The surface this binder covers, on a cyanobacterial response regulatory domain-containing protein, is made of two helices and the loops beside them. One helix presents leucines flanked by polar and acidic side chains, a neighboring loop carries a lysine, a proline and a phenylalanine, and the other helix adds more acidic groups. The 64-residue minibinder lays its second and third helices across this patch.

Target sequence: MIYSTLSTDWECTLNPGQNKFDPRPLVLAVDDDLDNLELMSQILDLFGCSCLGTVDGKTTLAIIRDRLPDLILLDIRLPDIDGIELISQIKQDPKLVNIPIIAVTSLARPEDRKRILLAGFTDYICKPFNLDNLEITIRRHLH

Starting binder: GFEEAFAAFLRRAPSPAARRLFRRLMRYLEREMRRTGRDYEEYLEEYGESIVRYFERFRRRRAQ

The two are predicted to dock like this:
Amino acid sequence: MIYSTLSTDWECTLNPGQNKFDPRPLVLAVDDDLDNLELMSQILDLFGCSCLGTVDGKTTLAIIRDRLPDLILLDIRLPDIDGIELISQIKQDPKLVNIPIIAVTSLARPEDRKRILLAGFTDYICKPFNLDNLEITIRRHLH
Amino acid sequence: GFEEAFAAFLRRAPSPAARRLFRRLMRYLEREMRRTGRDYEEYLEEYGESIVRYFERFRRRRAQ
């Protein structure tokens, strides 16, 4: 099993041949906490997914455009950009608009859920996540 | 409850990888509860057994 290496800027040993031969869905996880990204990477491996991790909004947009992930797990609270603004930028790009984006949030109130979905997120997951709910939600949106 | 399920999980001698992932998840949960002001023990009372059961599936998946 190959894991991505984490840093302050997400550094994955990018090998186009390795990505070309990995049949698993590619999930991009976005969180400014490297321990959370490592945890999510290991959980996604259990789900049969490969994982890339990013720690800020600028890196996230670059990686989405370069790698075209099958699904994005996006923490709404990022250090450099509001996750709601980031989804607006993603949805404006016709190459990216159909990628499922699941909000990862501590906000549990019904009005918060409505705001998240109206902003264009495909679905949401409340932190701390339940592993069964996380798996069901991700699989619901993978092709 | 959680204590009984966790004790059973440890007695089955899960792989070092499974133990590391479990510990990492538990530390994440504790940090998130503290950050949000939620009761960690209450969360484990409600969801802890399901966490242990999920790691039993992980063990089976690796064995195959």

The structures here are computational models, and every effect on binding is computed, not measured in an experiment. Each variant is made from, and compared with, the best design so far, which I call the reference. Substitutions are always in the binder.

We begin with Tyr28Phe, in the second helix, where the tyrosine lies against the target's Asn36, Leu39, Pro128 and Phe129. The variant is expected to be a much weaker binder and is dropped. The model cannot place it with confidence, so there are no new contacts to read. Only a hydroxyl is gone, and the starting contacts do not explain why that matters so much here.

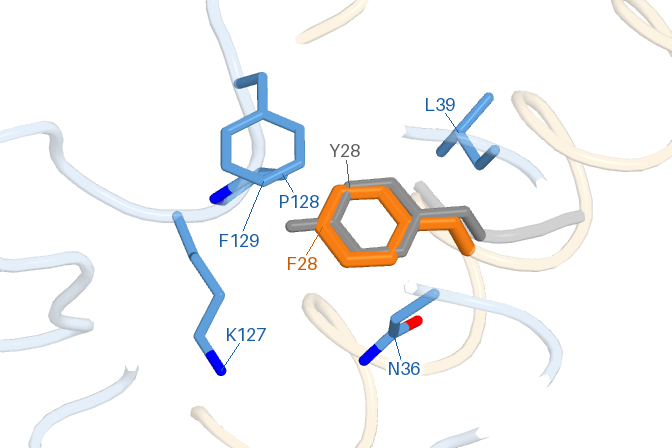
Tyr28Phe, with the old side chain in gray, the new one in orange, and the target's Asn36, Leu39, Pro128 and Phe129 in blue. Here and below, any dashes link polar atoms that lie close in one sampled model; the discussion ignores those that don't recur across predictions.

Thr36Gln replaces a residue that only grazes the target's Ser106. This is predicted to be helpful, and it becomes the reference. The glutamine hydrogen-bonds to the backbone of the target's Lys127, probably because its longer side chain spans a gap that threonine cannot. Elsewhere, the binder's Arg61 gains a salt bridge to the target's Glu135.

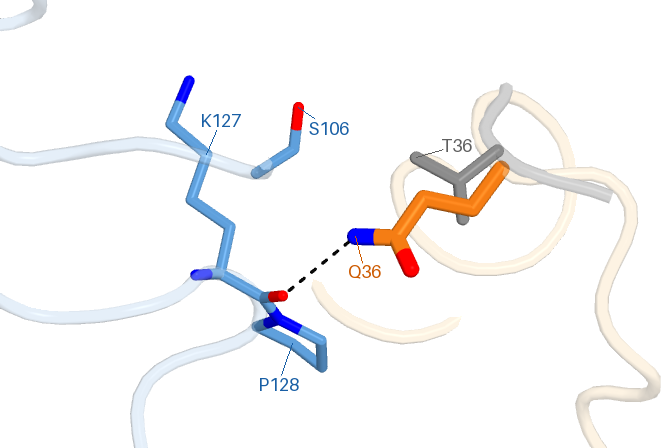
Thr36Gln near the target's Ser106, Lys127 and Pro128.

Arg24Ser shortens a side chain that rests on the target's Glu38 and Leu39. The substitution is predicted to be harmless, though no improvement, and the arginine stays. Serine only brushes the target's Leu39 and Gln42, which suggests that the arginine's charge and packing bring little net benefit.

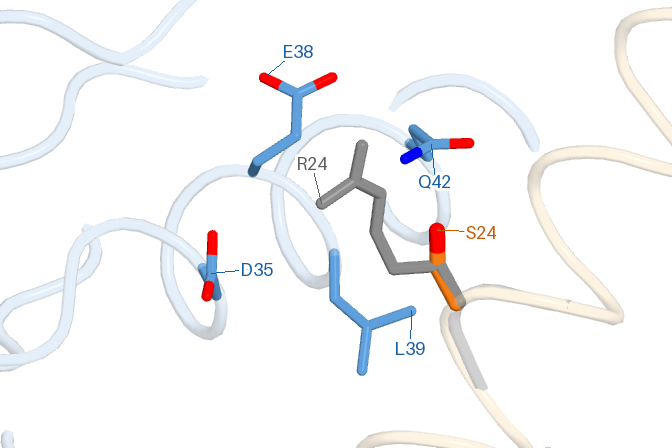
Arg24Ser with the target's Glu38, Leu39 and Gln42.

Leu21Trp puts a large ring where leucine meets the target's Gln42 and Leu46. By the model, the variant is about as likely to bind as the reference, and it is not kept. Tryptophan retains only the Gln42 contact. The binder's Ser50 and Arg53 pick up the target's Asp132 while its Arg57 and Arg61 lose salt bridges, so gains and losses may cancel.

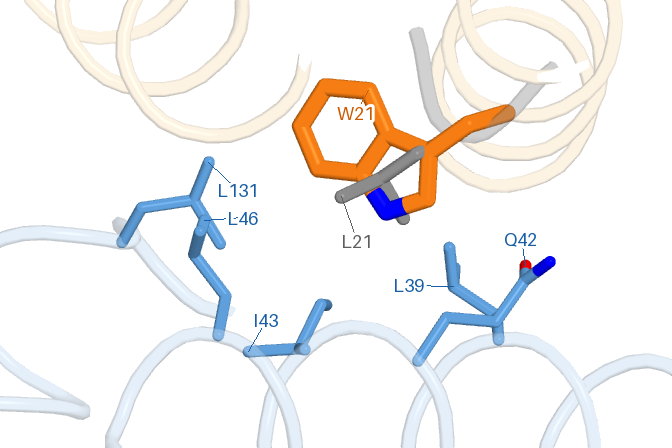
Leu21Trp beside the target's Gln42 and Leu46.

Gln36Glu and Tyr43Val come together, altering the residue bonded to the target's Lys127 backbone and a ring that sits on its Pro128. The pair is computed to be neutral, leaving the reference unchanged. Glutamate hydrogen-bonds to the target's Ser106 instead, valine makes no lasting contact, and the binder's Tyr47 engages the target's Phe129 and Asn130. These new contacts may compensate, but the two substitutions cannot be separated.

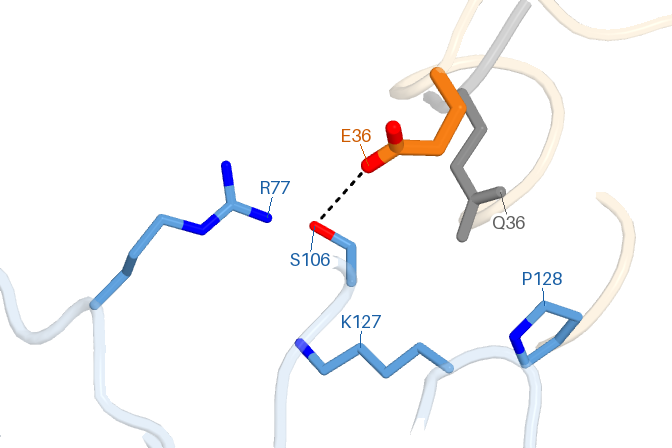
Gln36Glu with the target's Ser106, Lys127 and Pro128.

Leu25Asn changes a residue nestled against the target's Leu39 and Leu131. It is predicted to be very harmful and is discarded. No reliable bound arrangement emerges. Presumably an amide between two leucines gives up hydrophobic packing and finds nothing to replace its hydrogen bonds to water.

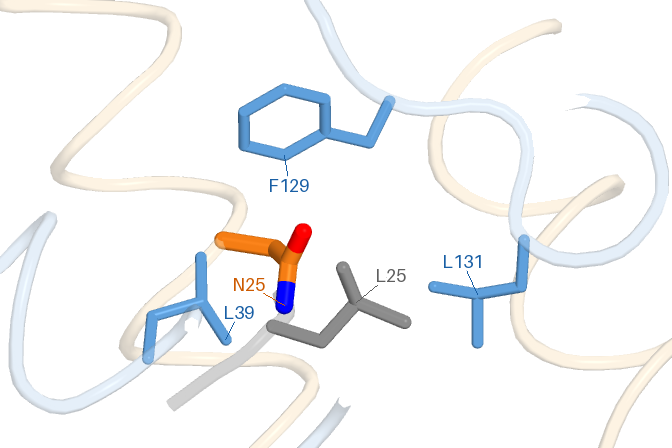
Leu25Asn with the target's Leu39, Phe129 and Leu131.

Arg61Met removes the third helix's salt bridge to the target's Glu135. The variant is expected to bind about as well as the reference, which stands. Methionine has no persistent contact with the target, so this peripheral ion pair appears dispensable, as solvent-exposed ones often are.

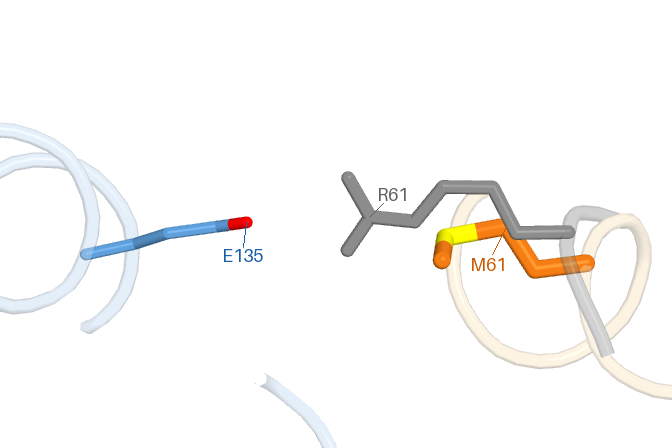
Arg61Met and the target's Glu135.

Next, Leu25Asn is combined with Gln36Thr, changing both the contact with the target's Leu39 and Leu131 and the residue bonded to its Lys127 backbone. The model finds this variant far less likely to bind, and neither change is kept. Its position on the target is again uncertain. Leu25Asn did as much alone, so little can be learned about the threonine.

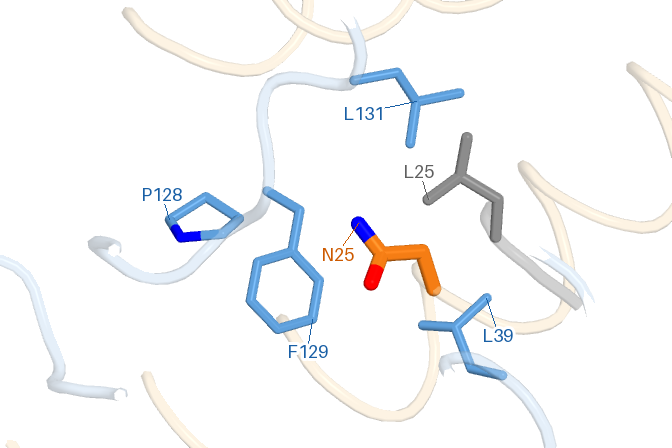
Leu25Asn with the target's Leu39, Pro128, Phe129 and Leu131.

Arg24Met returns to the arginine lying over the target's Glu38 and Leu39. This substitution is computed to be favorable and is carried forward. Methionine keeps both contacts and adds the target's Gln42, while the binder's Tyr47 settles against the target's Asn130 and hydrogen-bonds to the Phe129 backbone. A flexible, uncharged chain plausibly covers Leu39 more comfortably than arginine and more fully than serine.

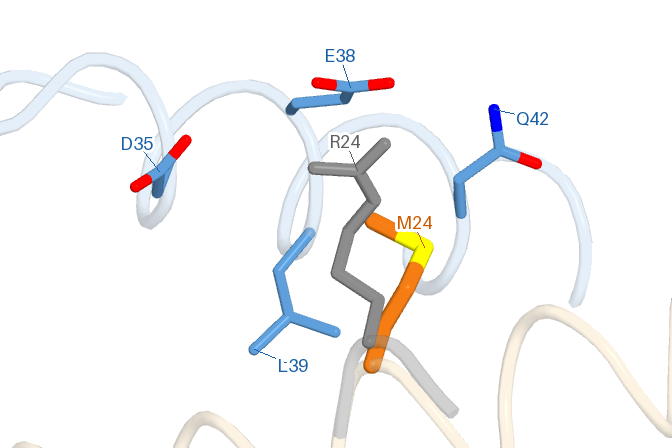
Arg24Met against the target's Glu38, Leu39 and Gln42.

Tyr28Phe is now paired with Leu29Asn. In the current reference, the tyrosine touches the target's Leu39, Pro128 and Phe129 and hydrogen-bonds to the Phe129 backbone, while the leucine leans on Pro128. We get a variant that is expected to be a weaker binder, and it is set aside. Asn29 now bonds to that backbone and touches Pro128 and Phe129. Phe28 gains the target's Asn36 and Lys127 but leaves Pro128. Poorer coverage of the proline may be the cost, though either substitution could be responsible.

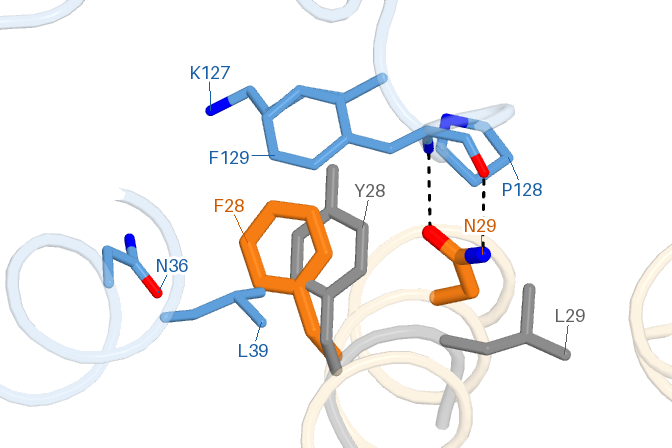
Tyr28Phe and Leu29Asn with the target's Leu39, Lys127, Pro128 and Phe129.

Met24Phe and Gln36Tyr introduce two aromatic rings. The methionine contacts the target's Glu38, Leu39 and Gln42, and the glutamine its Ser106 and Lys127 backbone. Together the substitutions are computed to be strongly unfavorable, and the reference holds. Phe24 touches only Leu39, and Tyr36 has no stable partner. Rigid rings may fit poorly where flexible chains served, but the blame cannot be divided.

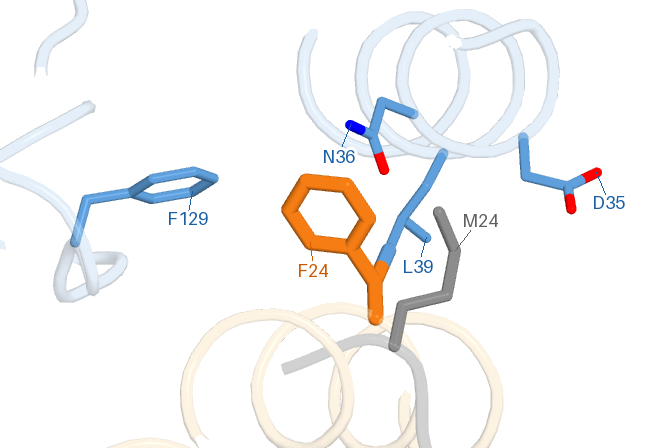
Met24Phe, with the old binder laid onto the new pose, near the target's Asp35, Asn36, Leu39 and Phe129.

Leu29Asn by itself changes just the leucine on the target's Pro128. It is predicted to be harmful and is not retained. Asparagine still touches the proline and bonds to the target's Phe129 backbone, but the binder's Tyr28 loses both its own bond to that backbone and its Pro128 contact. The new hydrogen bond thus seems to displace an existing one, at the expense of nonpolar packing.

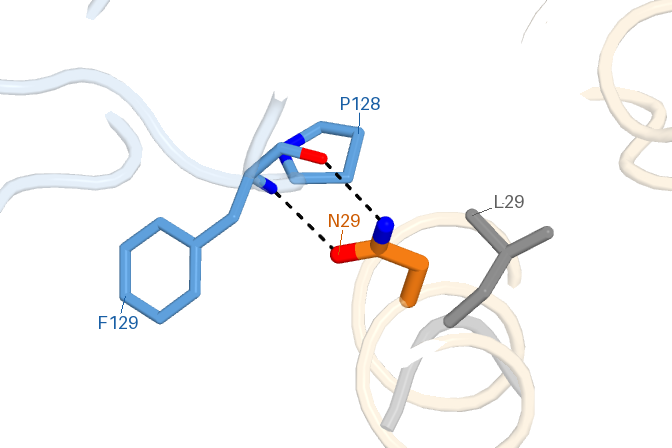
Leu29Asn with the target's Pro128 and Phe129.

Another variant joins Tyr28Phe to Leu44Phe. The tyrosine sits on the target's Leu39, Pro128 and Phe129, with its backbone hydrogen bond, whereas Leu44 in the third helix has no regular target contact. By the model this design is more likely to bind, and it takes over as the reference. Phe28 gives up the hydrogen bond but keeps all three packing partners and adds the target's Lys127. The binder's Arg31 also gains a salt bridge to the target's Asp33. Phe44 stays clear of the target, so any effect is probably indirect, perhaps through packing within the binder. Since Tyr28Phe alone fared so badly in the starting design, its effect appears to depend on context, and neither substitution can take sole credit.

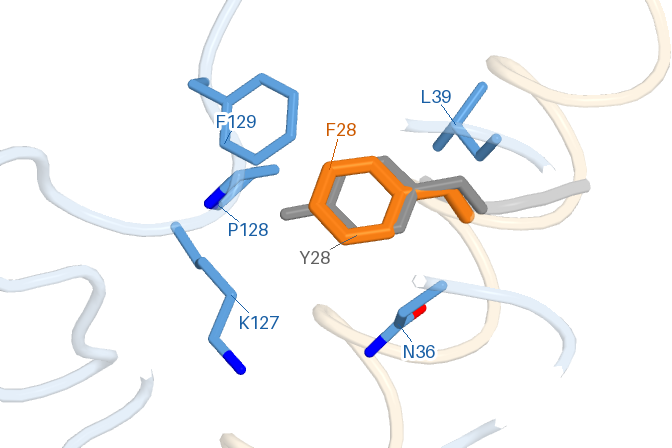
Tyr28Phe with the target's Leu39, Lys127, Pro128 and Phe129.

On this new background, Leu29Asn again replaces the leucine resting on the target's Pro128. The result is expected to be a far weaker binder, so leucine stays. Asparagine contacts Pro128 and bonds to the target's Phe129 backbone, while the binder's Phe28 comes off the proline and its Tyr47 loses its bond to that backbone. As before, the amide seems to disturb its neighbors' hold on the loop.

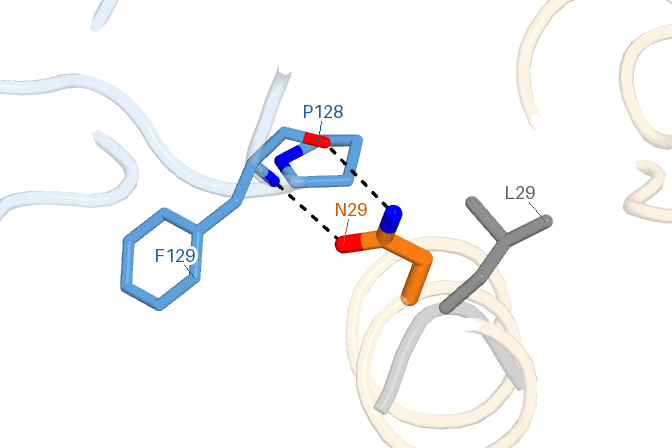
Leu29Asn beside the target's Pro128 and Phe129.

Ser50Gln lengthens a third-helix residue that is just within reach of the target's Asn130 and Asp132. The change is computed to be unfavorable and is left behind. Glutamine packs against Asn130, but the binder's Tyr47 loses that same contact, suggesting that the larger side chain crowds out a better partner.

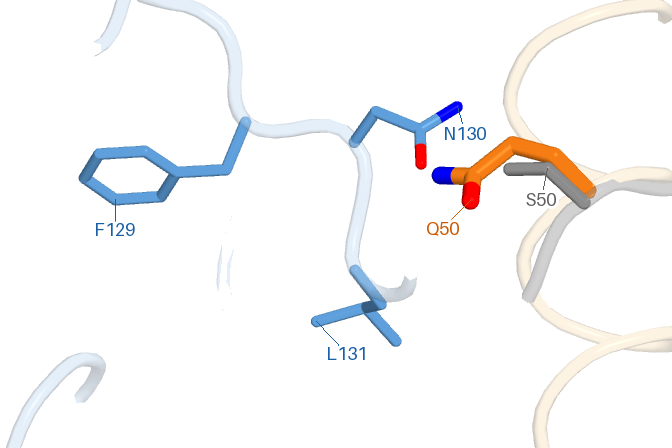
Ser50Gln near the target's Phe129, Asn130 and Leu131.

Leu29Asn with Phe55Leu alters the leucine on the target's Pro128 and a ring that only skims its Leu131. This variant is much less likely to bind, by the model, and is rejected. Leu55 makes glancing contact with the target's Leu46 and Leu131. Asn29 once more bonds to the target's Phe129 backbone as the binder's Phe28 leaves Pro128. Leu29Asn alone gave a similarly large predicted loss, so Phe55Leu need not be at fault.

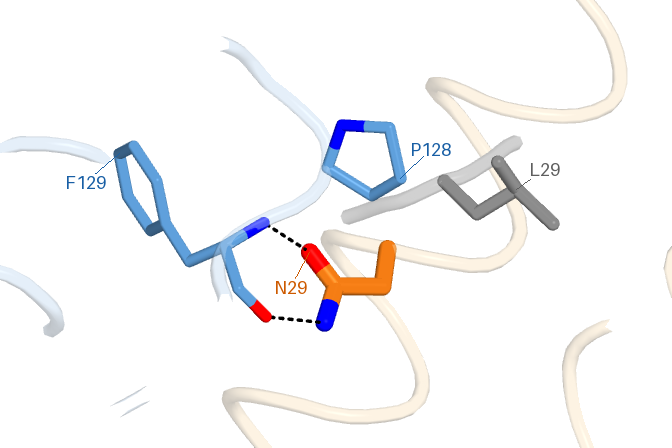
Leu29Asn with the target's Pro128 and Phe129.

Tyr47Val removes a ring that lies along the target's Phe129 and Asn130 and hydrogen-bonds to the Phe129 backbone. The substitution is predicted to be severely harmful, and tyrosine is kept. Valine hardly reaches Phe129. The binder's Tyr43, Glu46 and Arg53 find new contacts, but these apparently cannot replace a side chain that supplies both packing and a hydrogen bond.

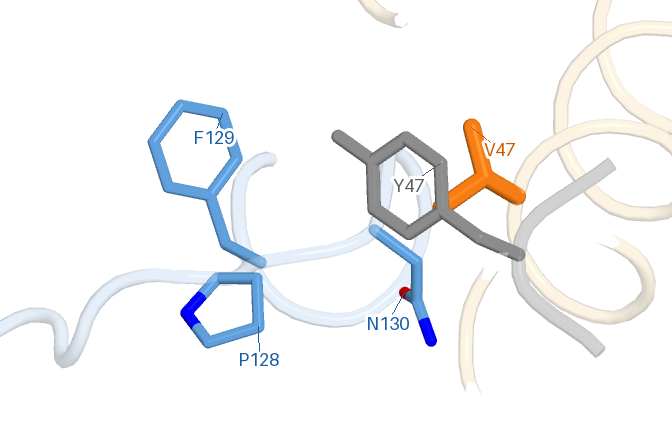
Tyr47Val with the target's Pro128, Phe129 and Asn130.

The best design overall carries Arg24Met, Tyr28Phe, Thr36Gln and Leu44Phe. It is expected to be a much stronger binder than the starting design, and its interface is modelled with confidence.

Final binder: GFEEAFAAFLRRAPSPAARRLFRMLMRFLEREMRRQGRDYEEYFEEYGESIVRYFERFRRRRAQ

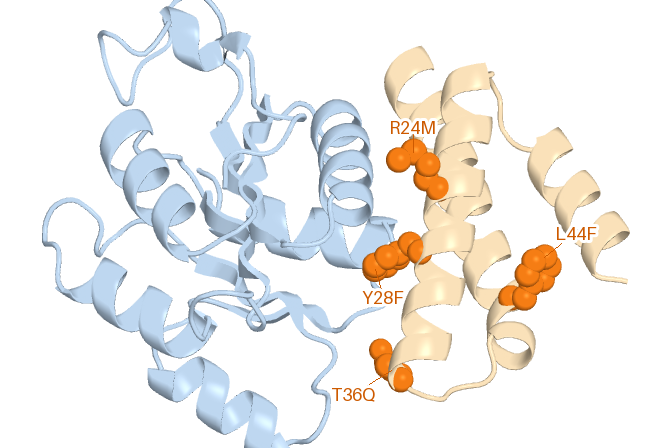
The whole final complex, with the target in pale blue, the binder in pale orange, and side chains that differ from the start as orange spheres.

The predictions favor a nonpolar center over the target's Leu39, Pro128, Phe129 and Leu131. On the binder, that means leucines at 25 and 29, a flexible methionine at 24, and an aromatic ring at 28, where phenylalanine is favored only in the later design that also has Phe44. Around this center, they favor Tyr47 against the target's Phe129 and Asn130, a small residue at 50 to leave it room, and a long polar residue such as glutamine at 36 to reach the target's Lys127 backbone.

In the final model, the binder's Tyr54 and Phe58 cover the target's Leu46, and its Arg31 and Arg57 pair with the target's Asp33 and Asp132, although none of these four was varied. The binder's Arg61 salt bridge looks optional. The predictions argue against asparagine at 25 or 29, valine at 47, glutamine at 50, and aromatic rings at 24 and 36 together. On this surface, an added contact seems to be a poor trade when it loosens a neighbor's hold on the target's Pro128 to Asn130 loop.